# Mutating a nanobody against bacterial ribonucleoside-diphosphate reductase

Target, bacterial ribonucleoside-diphosphate reductase (possibly one domain): MHAIIYTKPNCPKCRLTDARLSMPHTTRLATDDDYTRFRAKGYQSMPVVQVYRGGTVVDEWSDLQVDSINRWNHA

Starting nanobody, numbered sequentially along the chain: QVQLVQSGGGLVQAGGSLRLSCAASVRLSSIEFQGWYRQAPGKQRELVADIMSSGVTAYADSGKGRFTISRDNAKNTVYLQMNRLKPEDTAVYYCHARLEYGSDPDAWGQGTQVTVSS

Co-folded model of the target and the binder:
């Protein structure tokens, strides 16, 4: 399992999510294509986190979500 | 290294309130974020609440609407006000802090027991 945390410049919520999520993860600055894709899903706030099993997204969320962080720290 | 000294736990009846305190050995402006984890018997430690240097707060759903995190910069202290306590809030609560980016590893408080009787 590996998560990708999509970030924006000057994003305190992204920094907190990065620091508190203990599962294997990387951060990536969101591109314009990423923003378009996320807005289409109804996500309005960074960060956006996608959790992968292999090549498949098995969980995702936007904004700072303490319960999502806890869920994957316990997995 | 940052030292965190906790106080404010104890035994309380369900429906009661407690305020946890976490005093830091450095100015809170040097701390990027600080908050509480809790660990109930037989369970894994979980994040309960955080506050960032900017004033932004975050809460686990289990405490949302009942718990409030705040800070007093003059006293270098962060507080967790816990209202309408339930037996399932019974745990050891640990204060935790991360210094500004590029700083030393996270600091932990010594832990304080909160016991909520039915």
């Amino acid at each position: 399992m590996h998560a990708i945390i999509y970030t924006k410049p000057n994003c305190p919520k992204c920094r907190l999510t990065d620091a508190r999520l203990s599962m294997p993860h990387t951060t990536r600055l969101a591109t314009d294509d990423d923003y378009t894709r996320f807005r289409a899903k109804g996500y309005q706030s960074m960060p956006v986190v996608q959790v992968y099993r292999g090549g498949t997204v098995v969980d995702e969320w936007s904004d700072l979500q303490v319960d999502s962080i806890n869920r994957w720290n316990h997995a | 290294q940052v030292q965190l000294v906790q106080s404010g736990g104890g035994l309380v009846q369900a429906g009661g309130s407690l305020r946890l305190s976490c005093a830091a050995s450095v100015r809170l402006s040097s701390i990027e974020f600080q908050g509480w984890y809790r660990q109930a018997p037989g369970k894994q430690r979980e994040l309960v609440a955080d506050i960032m240097s900017s004033g932004v707060t975050a809460y686990a759903d289990s405490g949302k609407g009942r718990f409030t995190i705040s800070r007093d910069n003059a006293k270098n202290t962060v507080y967790l006000q816990m209202n309408r306590l339930k037996p399932e809030d019974t745990a050891v609560y640990y204060c935790h802090a991360r210094l500004e980016y590029g700083s030393d590893p996270d600091a932990w408080g010594q832990g304080t027991q909160v016991t909520v009787s039915s």

All structures and binding outcomes here came from computation, and none was measured.

## Round 1: phenylalanine 33 to tyrosine, tyrosine 59 to tryptophan

The nanobody's Phe33 (CDR1) rested on the target's helical Leu16, Ala19 and Arg20, while Tyr59 (CDR2) grazed target Val66. The pair was predicted to bind far worse than the starting design. Both new rings kept those contacts, and Met52 reached target Arg15, but His96 stopped packing against target Arg20. These shifts hardly explained so large a drop.

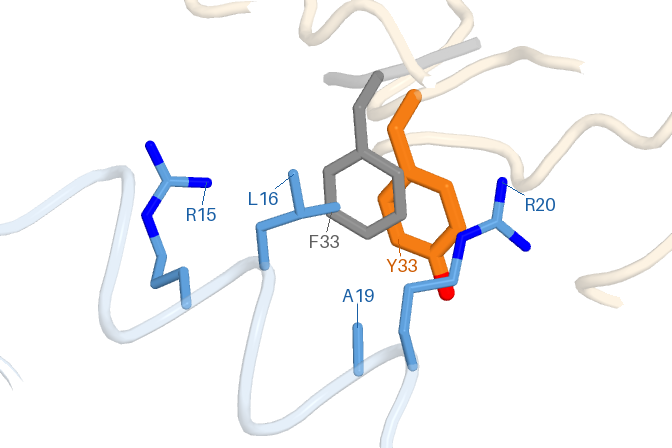
Phenylalanine 33 to tyrosine, with the old side chain gray, the new one orange, and target Arg15, Leu16, Ala19 and Arg20 blue. Throughout, dashed lines are the polar contacts of just the one model drawn; the text follows the consensus of the predictions, so the two can differ.

## Round 2: glutamine 34 to methionine, arginine 98 to glutamate, tyrosine 101 to glycine

Gln34 (CDR1) brushed target Arg20. In CDR3, Arg98 skimmed target Ala19 and Tyr101 had no stable contact. Together the mutations were expected to hurt. Glu98 formed a salt bridge with Arg20, but the nanobody's Tyr37 and His96 stopped packing on that arginine, perhaps outweighing the gain.

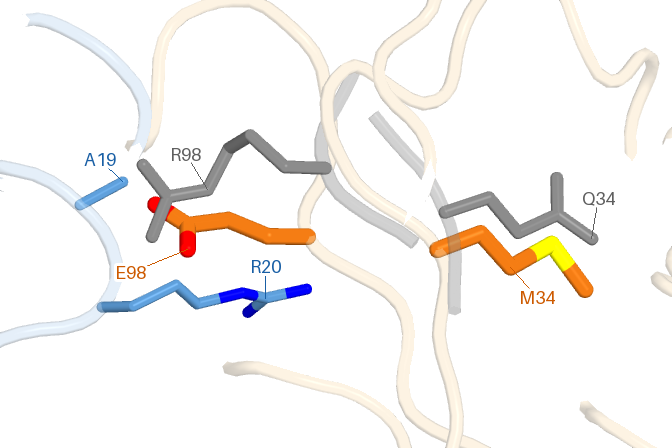
Arginine 98 to glutamate and glutamine 34 to methionine, with target Ala19 and Arg20.

## Round 3: glutamate 32 to glutamine, aspartate 50 to glutamate

Glu32 (CDR1) formed a salt bridge with target Arg15. Asp50 (CDR2) formed another with target Arg20 and touched target Leu16. The combination was computed to be strongly unfavorable, with no reliable binding pose. Removing the charge facing Arg15 was one plausible cause, lengthening residue 50 another.

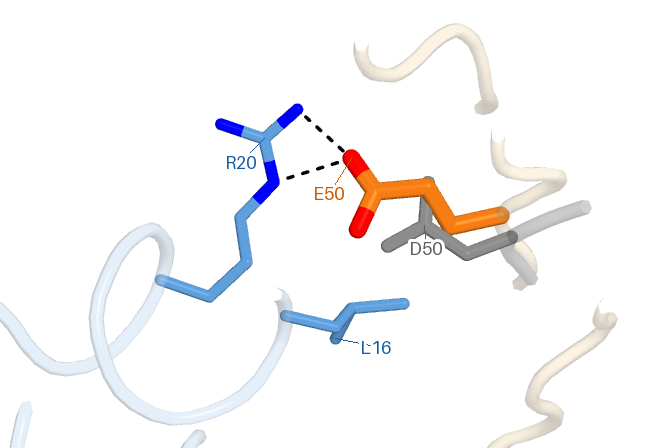
Aspartate 50 to glutamate, beside target Leu16 and Arg20.

## Round 4: glycine 35 to methionine, methionine 52 to leucine

Gly35 (CDR1) lay just within reach of target Arg20, and Met52 (CDR2) covered target Pro12, Lys13 and Leu16. This variant was predicted to bind much worse, and its placement was uncertain. A long side chain replacing glycine may have crowded the interface, though leucine could also have contributed.

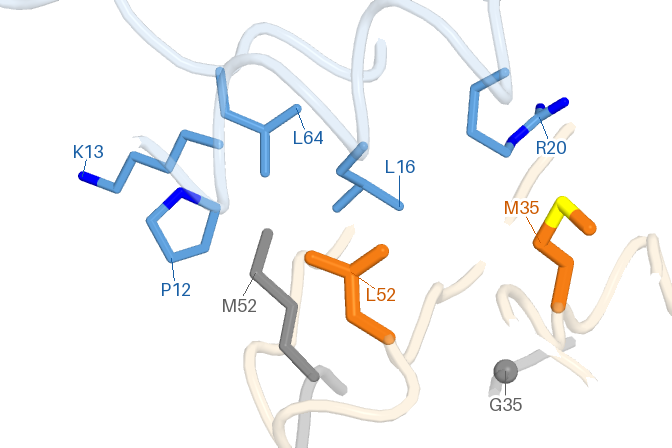
Methionine 52 to leucine and glycine 35 to methionine, with target Pro12, Lys13, Leu16, Arg20 and Leu64.

## Round 5: glutamate 32 to tyrosine, glycine 35 to arginine

Glu32 paired with target Arg15, and Gly35 sat at the edge of target Arg20. Replacing both was expected to hurt badly, and no trustworthy pose emerged. Removing an acid and adding a base probably suited this arginine-bearing helix poorly.

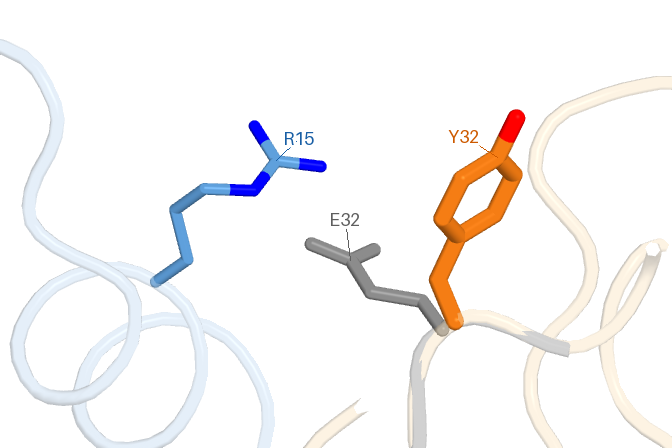
Glutamate 32 to tyrosine near target Arg15, overlaid on the earlier design's pose.

## Round 6: tyrosine 59 to glutamine, tyrosine 101 to histidine

Tyr59 grazed target Val66, while Tyr101 made no lasting contact. The mutations were predicted to be tolerated, with little change, and the starting design remained the current lead. Gln59 still skimmed Val66 and His101 stayed unengaged, suggesting that neither tyrosine contributed much in this design.

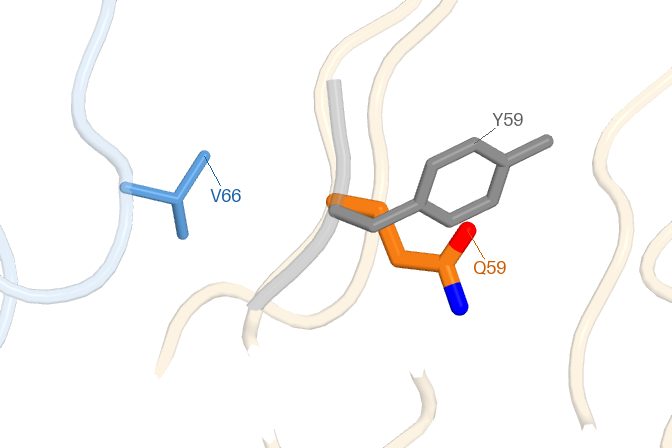
Tyrosine 59 to glutamine, next to target Val66.

## Round 7: histidine 96 to glutamate, glycine 102 to asparagine

In CDR3, His96 packed against and hydrogen-bonded to target Arg20, while Gly102 had no steady partner. The pair was predicted to be advantageous and became the current lead.

Glu96 made a salt bridge with Arg20, and Tyr37 hydrogen-bonded to it, although Phe33 and Tyr37 no longer packed there. Arg98 gained a hydrogen bond to the backbone of target Ala19, and Tyr101 one to target Asp18. Charge pairing was the likeliest benefit, but Asn102, while making no stable contact, may have helped shape the loop.

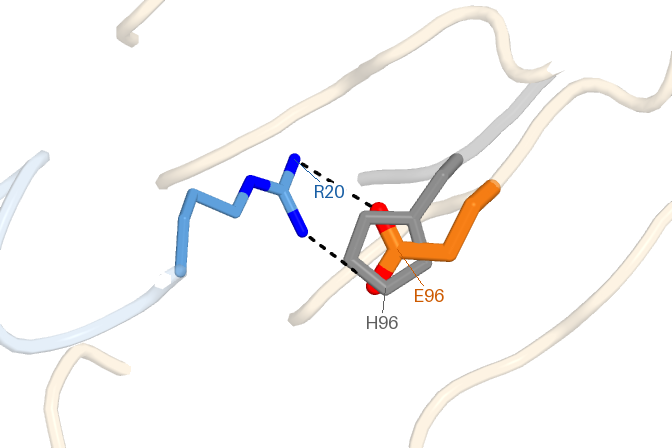
Histidine 96 to glutamate, with target Arg20.

## Round 8: aspartate 50 to asparagine, arginine 98 to tyrosine

Asp50 contacted target Leu16 and Arg20. Arg98 bonded to the backbone of target Ala19, despite lying near the similarly charged Arg20. The variant was computed to be highly unfavorable against the current lead. Without a dependable pose, neither mutation could be singled out.

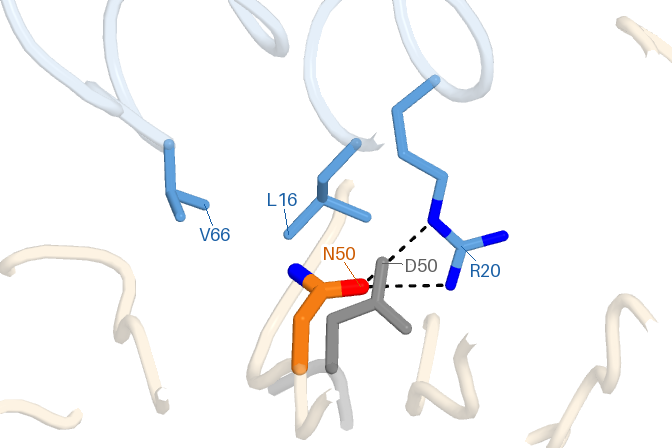
Aspartate 50 to asparagine, among target Leu16, Arg20 and Val66.

## Round 9: methionine 52 to serine, tyrosine 101 to proline

Met52 lay against target Pro12 and Leu16. Tyr101 now rested on target Arg15 and Asp18, hydrogen-bonding to the latter. This pair was predicted to be severely damaging. Ser52 kept only Leu16, and Pro101 merely brushed target Ala19, so lost coverage of the helix was a likely reason.

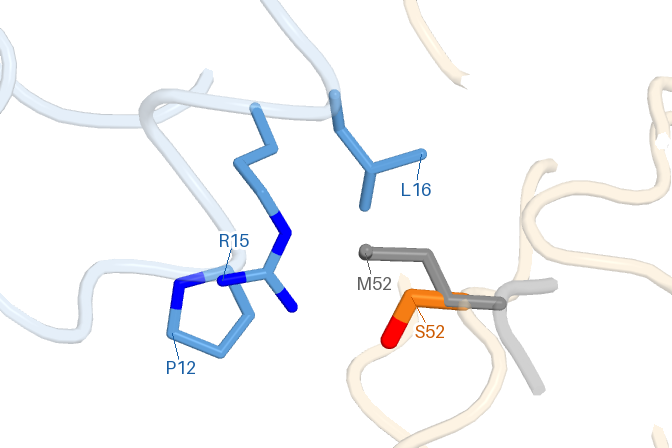
Methionine 52 to serine, with target Pro12, Arg15 and Leu16.

## Round 10: serine 30 to aspartate, glutamate 32 to aspartate, aspartate 50 to tyrosine

Ser30 (CDR1) had no regular contact, while Glu32 and Asp50 paired with target Arg15 and Arg20, respectively. The trio was predicted to bind far worse. No convincing pose was found, leaving it unclear whether one mutation or the combination was responsible.

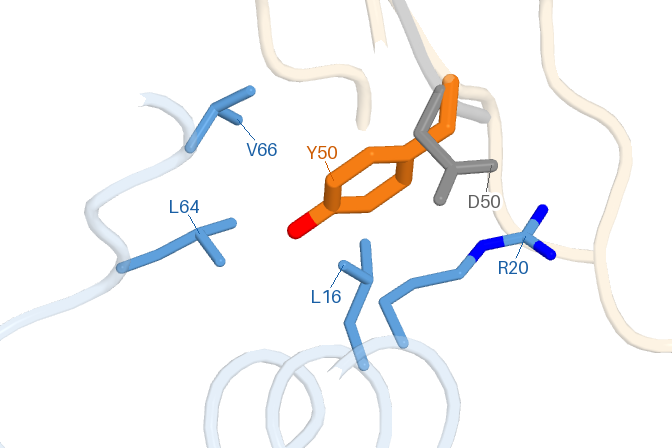
Aspartate 50 to tyrosine, overlaid on the earlier pose with target Leu16, Arg20, Leu64 and Val66.

## Round 11: aspartate 50 to serine, tyrosine 101 to arginine

Asp50 met target Leu16 and Arg20, and Tyr101 met target Arg15 and Asp18. The mutations were expected to hurt greatly, with the complex left unresolved. The added positive charge may have been repelled by the target's arginines.

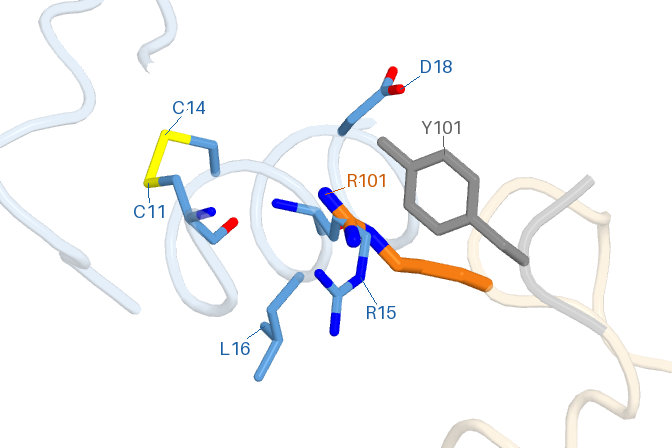
Tyrosine 101 to arginine, overlaid on the earlier pose with target Cys11, Cys14, Arg15, Leu16 and Asp18.

## Round 12: glycine 35 to alanine, tyrosine 101 to tryptophan

Gly35 bordered target Arg20, while Tyr101 touched target Arg15 and hydrogen-bonded to target Asp18. The result was computed to be very unfavorable, without a credible pose. Tryptophan lacks tyrosine's hydroxyl, and alanine restricts the backbone more than glycine; either might have mattered.

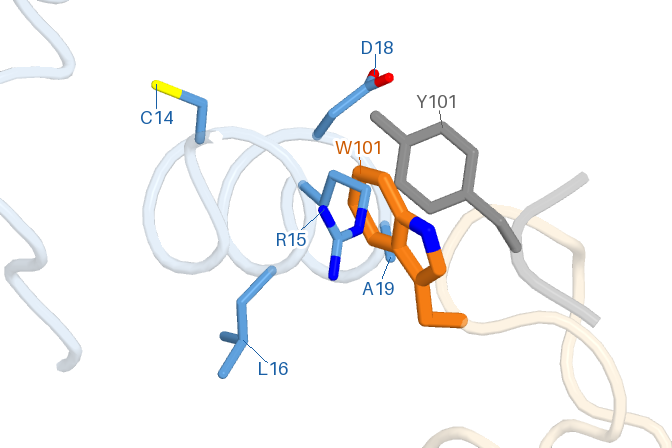
Tyrosine 101 to tryptophan, overlaid on the earlier pose with target Cys14, Arg15, Leu16, Asp18 and Ala19.

## Round 13: methionine 52 to tyrosine, valine 56 to isoleucine, tyrosine 101 to glycine

Met52 and Val56 (CDR2) both touched target Pro12, with Met52 also on target Leu16. Tyr101 engaged target Arg15 and Asp18. Predicted binding was much worse. Tyr52 and Ile56 preserved their positions' contacts, and Tyr52 added Arg15, but Gly101 lost its hold on the target, possibly the larger effect.

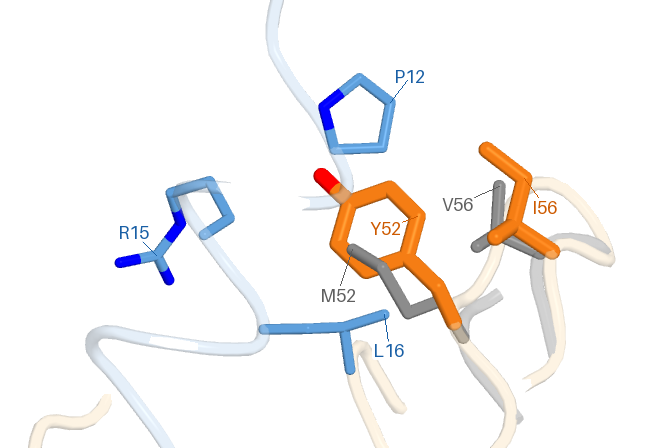
Methionine 52 to tyrosine and valine 56 to isoleucine, with target Pro12, Arg15 and Leu16.

## Round 14: glycine 35 to proline, tyrosine 101 to alanine

Gly35 only just reached target Arg20, whereas Tyr101 lay across target Arg15 and Asp18. The pair was predicted to be damaging. Pro35 packed on Arg20 and the nanobody's Ala58 gained target Leu16, but Ala101 only grazed target Ala19. The new packing apparently did not replace the tyrosine's interactions.

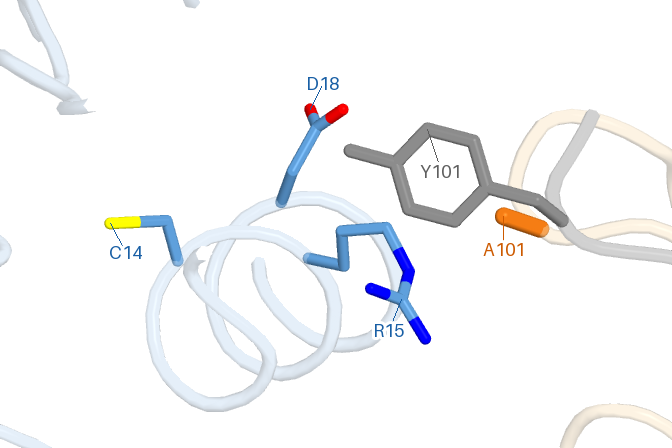
Tyrosine 101 to alanine, with target Cys14, Arg15 and Asp18.

## Round 15: glutamate 32 to aspartate, methionine 52 to threonine, serine 54 to aspartate

Glu32 paired with target Arg15, Met52 covered target Pro12 and Leu16, and Ser54 (CDR2) brushed Pro12. This set was expected to help, and all three mutations entered the current lead.

Asp32 kept the salt bridge and added packing on Arg15. Thr52 touched Pro12 and target Lys13, Asp54 settled against Pro12, and Val56 reached Lys13. Phe33 and Tyr37 regained packing on target Arg20, though Arg98 lost its hydrogen bond. The shorter residues at 32 and 52 may have allowed a closer fit, but no mutation was tested alone.

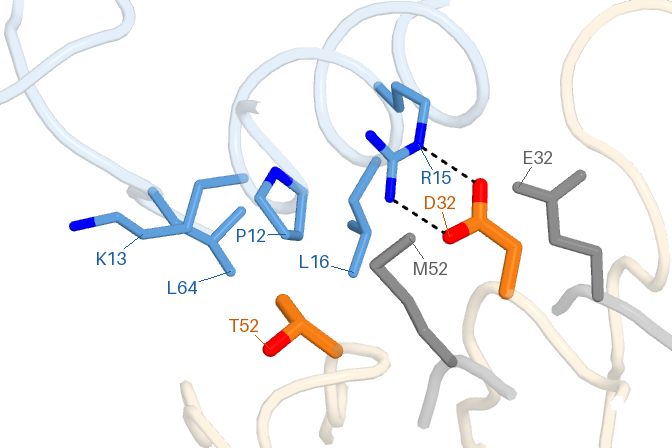
Methionine 52 to threonine and glutamate 32 to aspartate, with target Pro12, Lys13, Arg15, Leu16 and Leu64.

## Round 16: phenylalanine 33 to glycine, aspartate 50 to glutamine, aspartate 54 to glutamate

Phe33 spanned target Leu16, Ala19 and Arg20. Asp50 shared Leu16 and Arg20, and Asp54 touched target Pro12. The variant was predicted to bind far worse and could not be placed reliably. Deleting the central ring probably removed important hydrophobic packing, although the other mutations may have contributed.

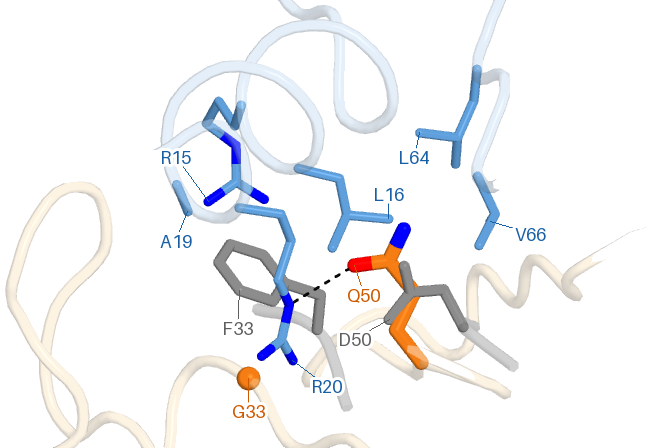
Aspartate 50 to glutamine and phenylalanine 33 to glycine, with target Arg15, Leu16, Ala19, Arg20, Leu64 and Val66.

## Round 17: aspartate 50 to tyrosine, aspartate 104 to serine

Asp50 touched target Leu16 and formed a salt bridge with target Arg20, while Asp104 (CDR3) had no persistent contact. The pair was computed to be favorable and became the current lead.

Tyr50 packed on Leu16 without the salt bridge, and Ser104 remained unengaged. Framework Leu47 traded packing on target Val66 for target Ile69 and Asn70. Glu96 added packing on Arg20 as Tyr37 lost it, so Glu96 may have made the acid at 50 dispensable. Tyr50 and Asp32 had both appeared in round 10, suggesting that their effects depended on the accompanying residues.

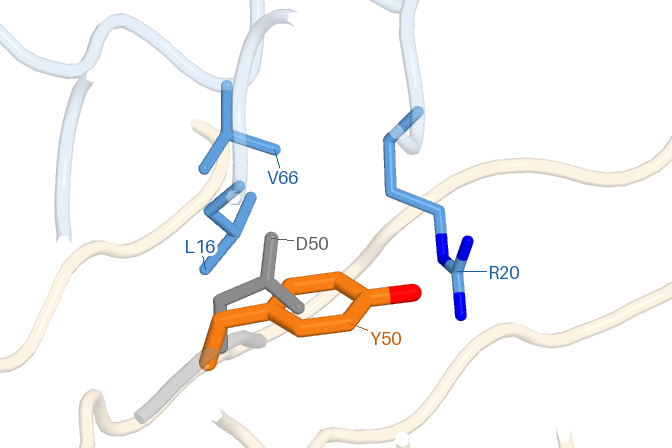
Aspartate 50 to tyrosine, with target Leu16, Arg20 and Val66.

## Round 18: tyrosine 59 to aspartate, arginine 98 to serine

Tyr59 skimmed target Val66, and Arg98 sat near the positive charge of target Arg20. The pair was predicted to be very damaging, with no dependable pose. The old contacts offered no explanation; either residue might have supported the nanobody's own structure.

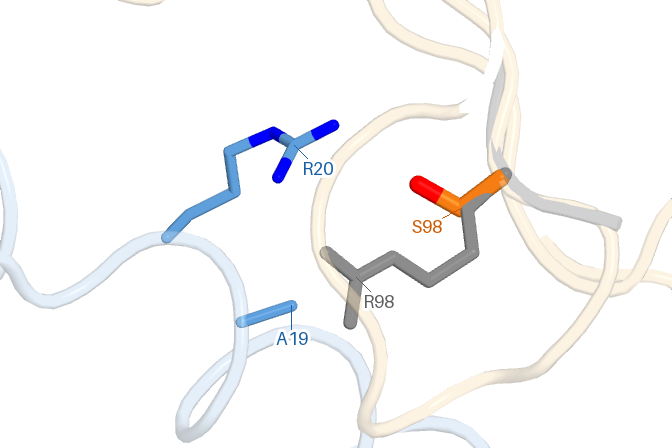
Arginine 98 to serine, overlaid on the earlier pose with target Ala19 and Arg20.

## What this target wants from a binder

The best design came from round 17. It carried Asp32, Tyr50, Thr52, Asp54, Glu96, Asn102 and Ser104, had a confidently modelled interface, and was predicted to bind far better than the start.

Final nanobody: QVQLVQSGGGLVQAGGSLRLSCAASVRLSSIDFQGWYRQAPGKQRELVAYITSDGVTAYADSGKGRFTISRDNAKNTVYLQMNRLKPEDTAVYYCEARLEYNSSPDAWGQGTQVTVSS

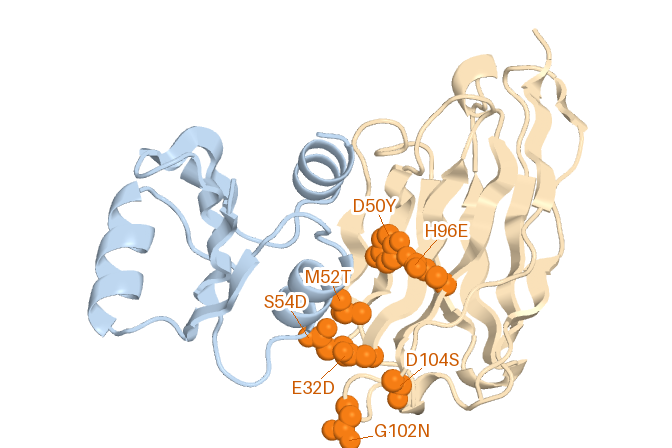
The final complex, with the target pale blue, the nanobody pale orange, and side chains differing from the start as orange spheres.

The predictions favored acids facing the target's two helical arginines: Asp32 at Arg15, and Glu96, joined by Asp106, at Arg20. They also favored the rings of Phe33 and, in the final context, Tyr50 over target Leu16, with compact Thr52, Asp54 and Val56 around target Pro12 and Lys13.

A second patch was never mutated, so its preferences remained untested. There, the nanobody's Gln44 and Arg45 met target His74, Leu47 met target Ile69 and Asn70, Ala58 met target Leu64, and Asp61 met target Asp67.

The predictions argued against removing the acid at 32 or replacing Phe33, Gly35 or Arg98, and against replacing Tyr101 after round 7. Because every round combined mutations, these cautions applied most firmly to the combinations tried.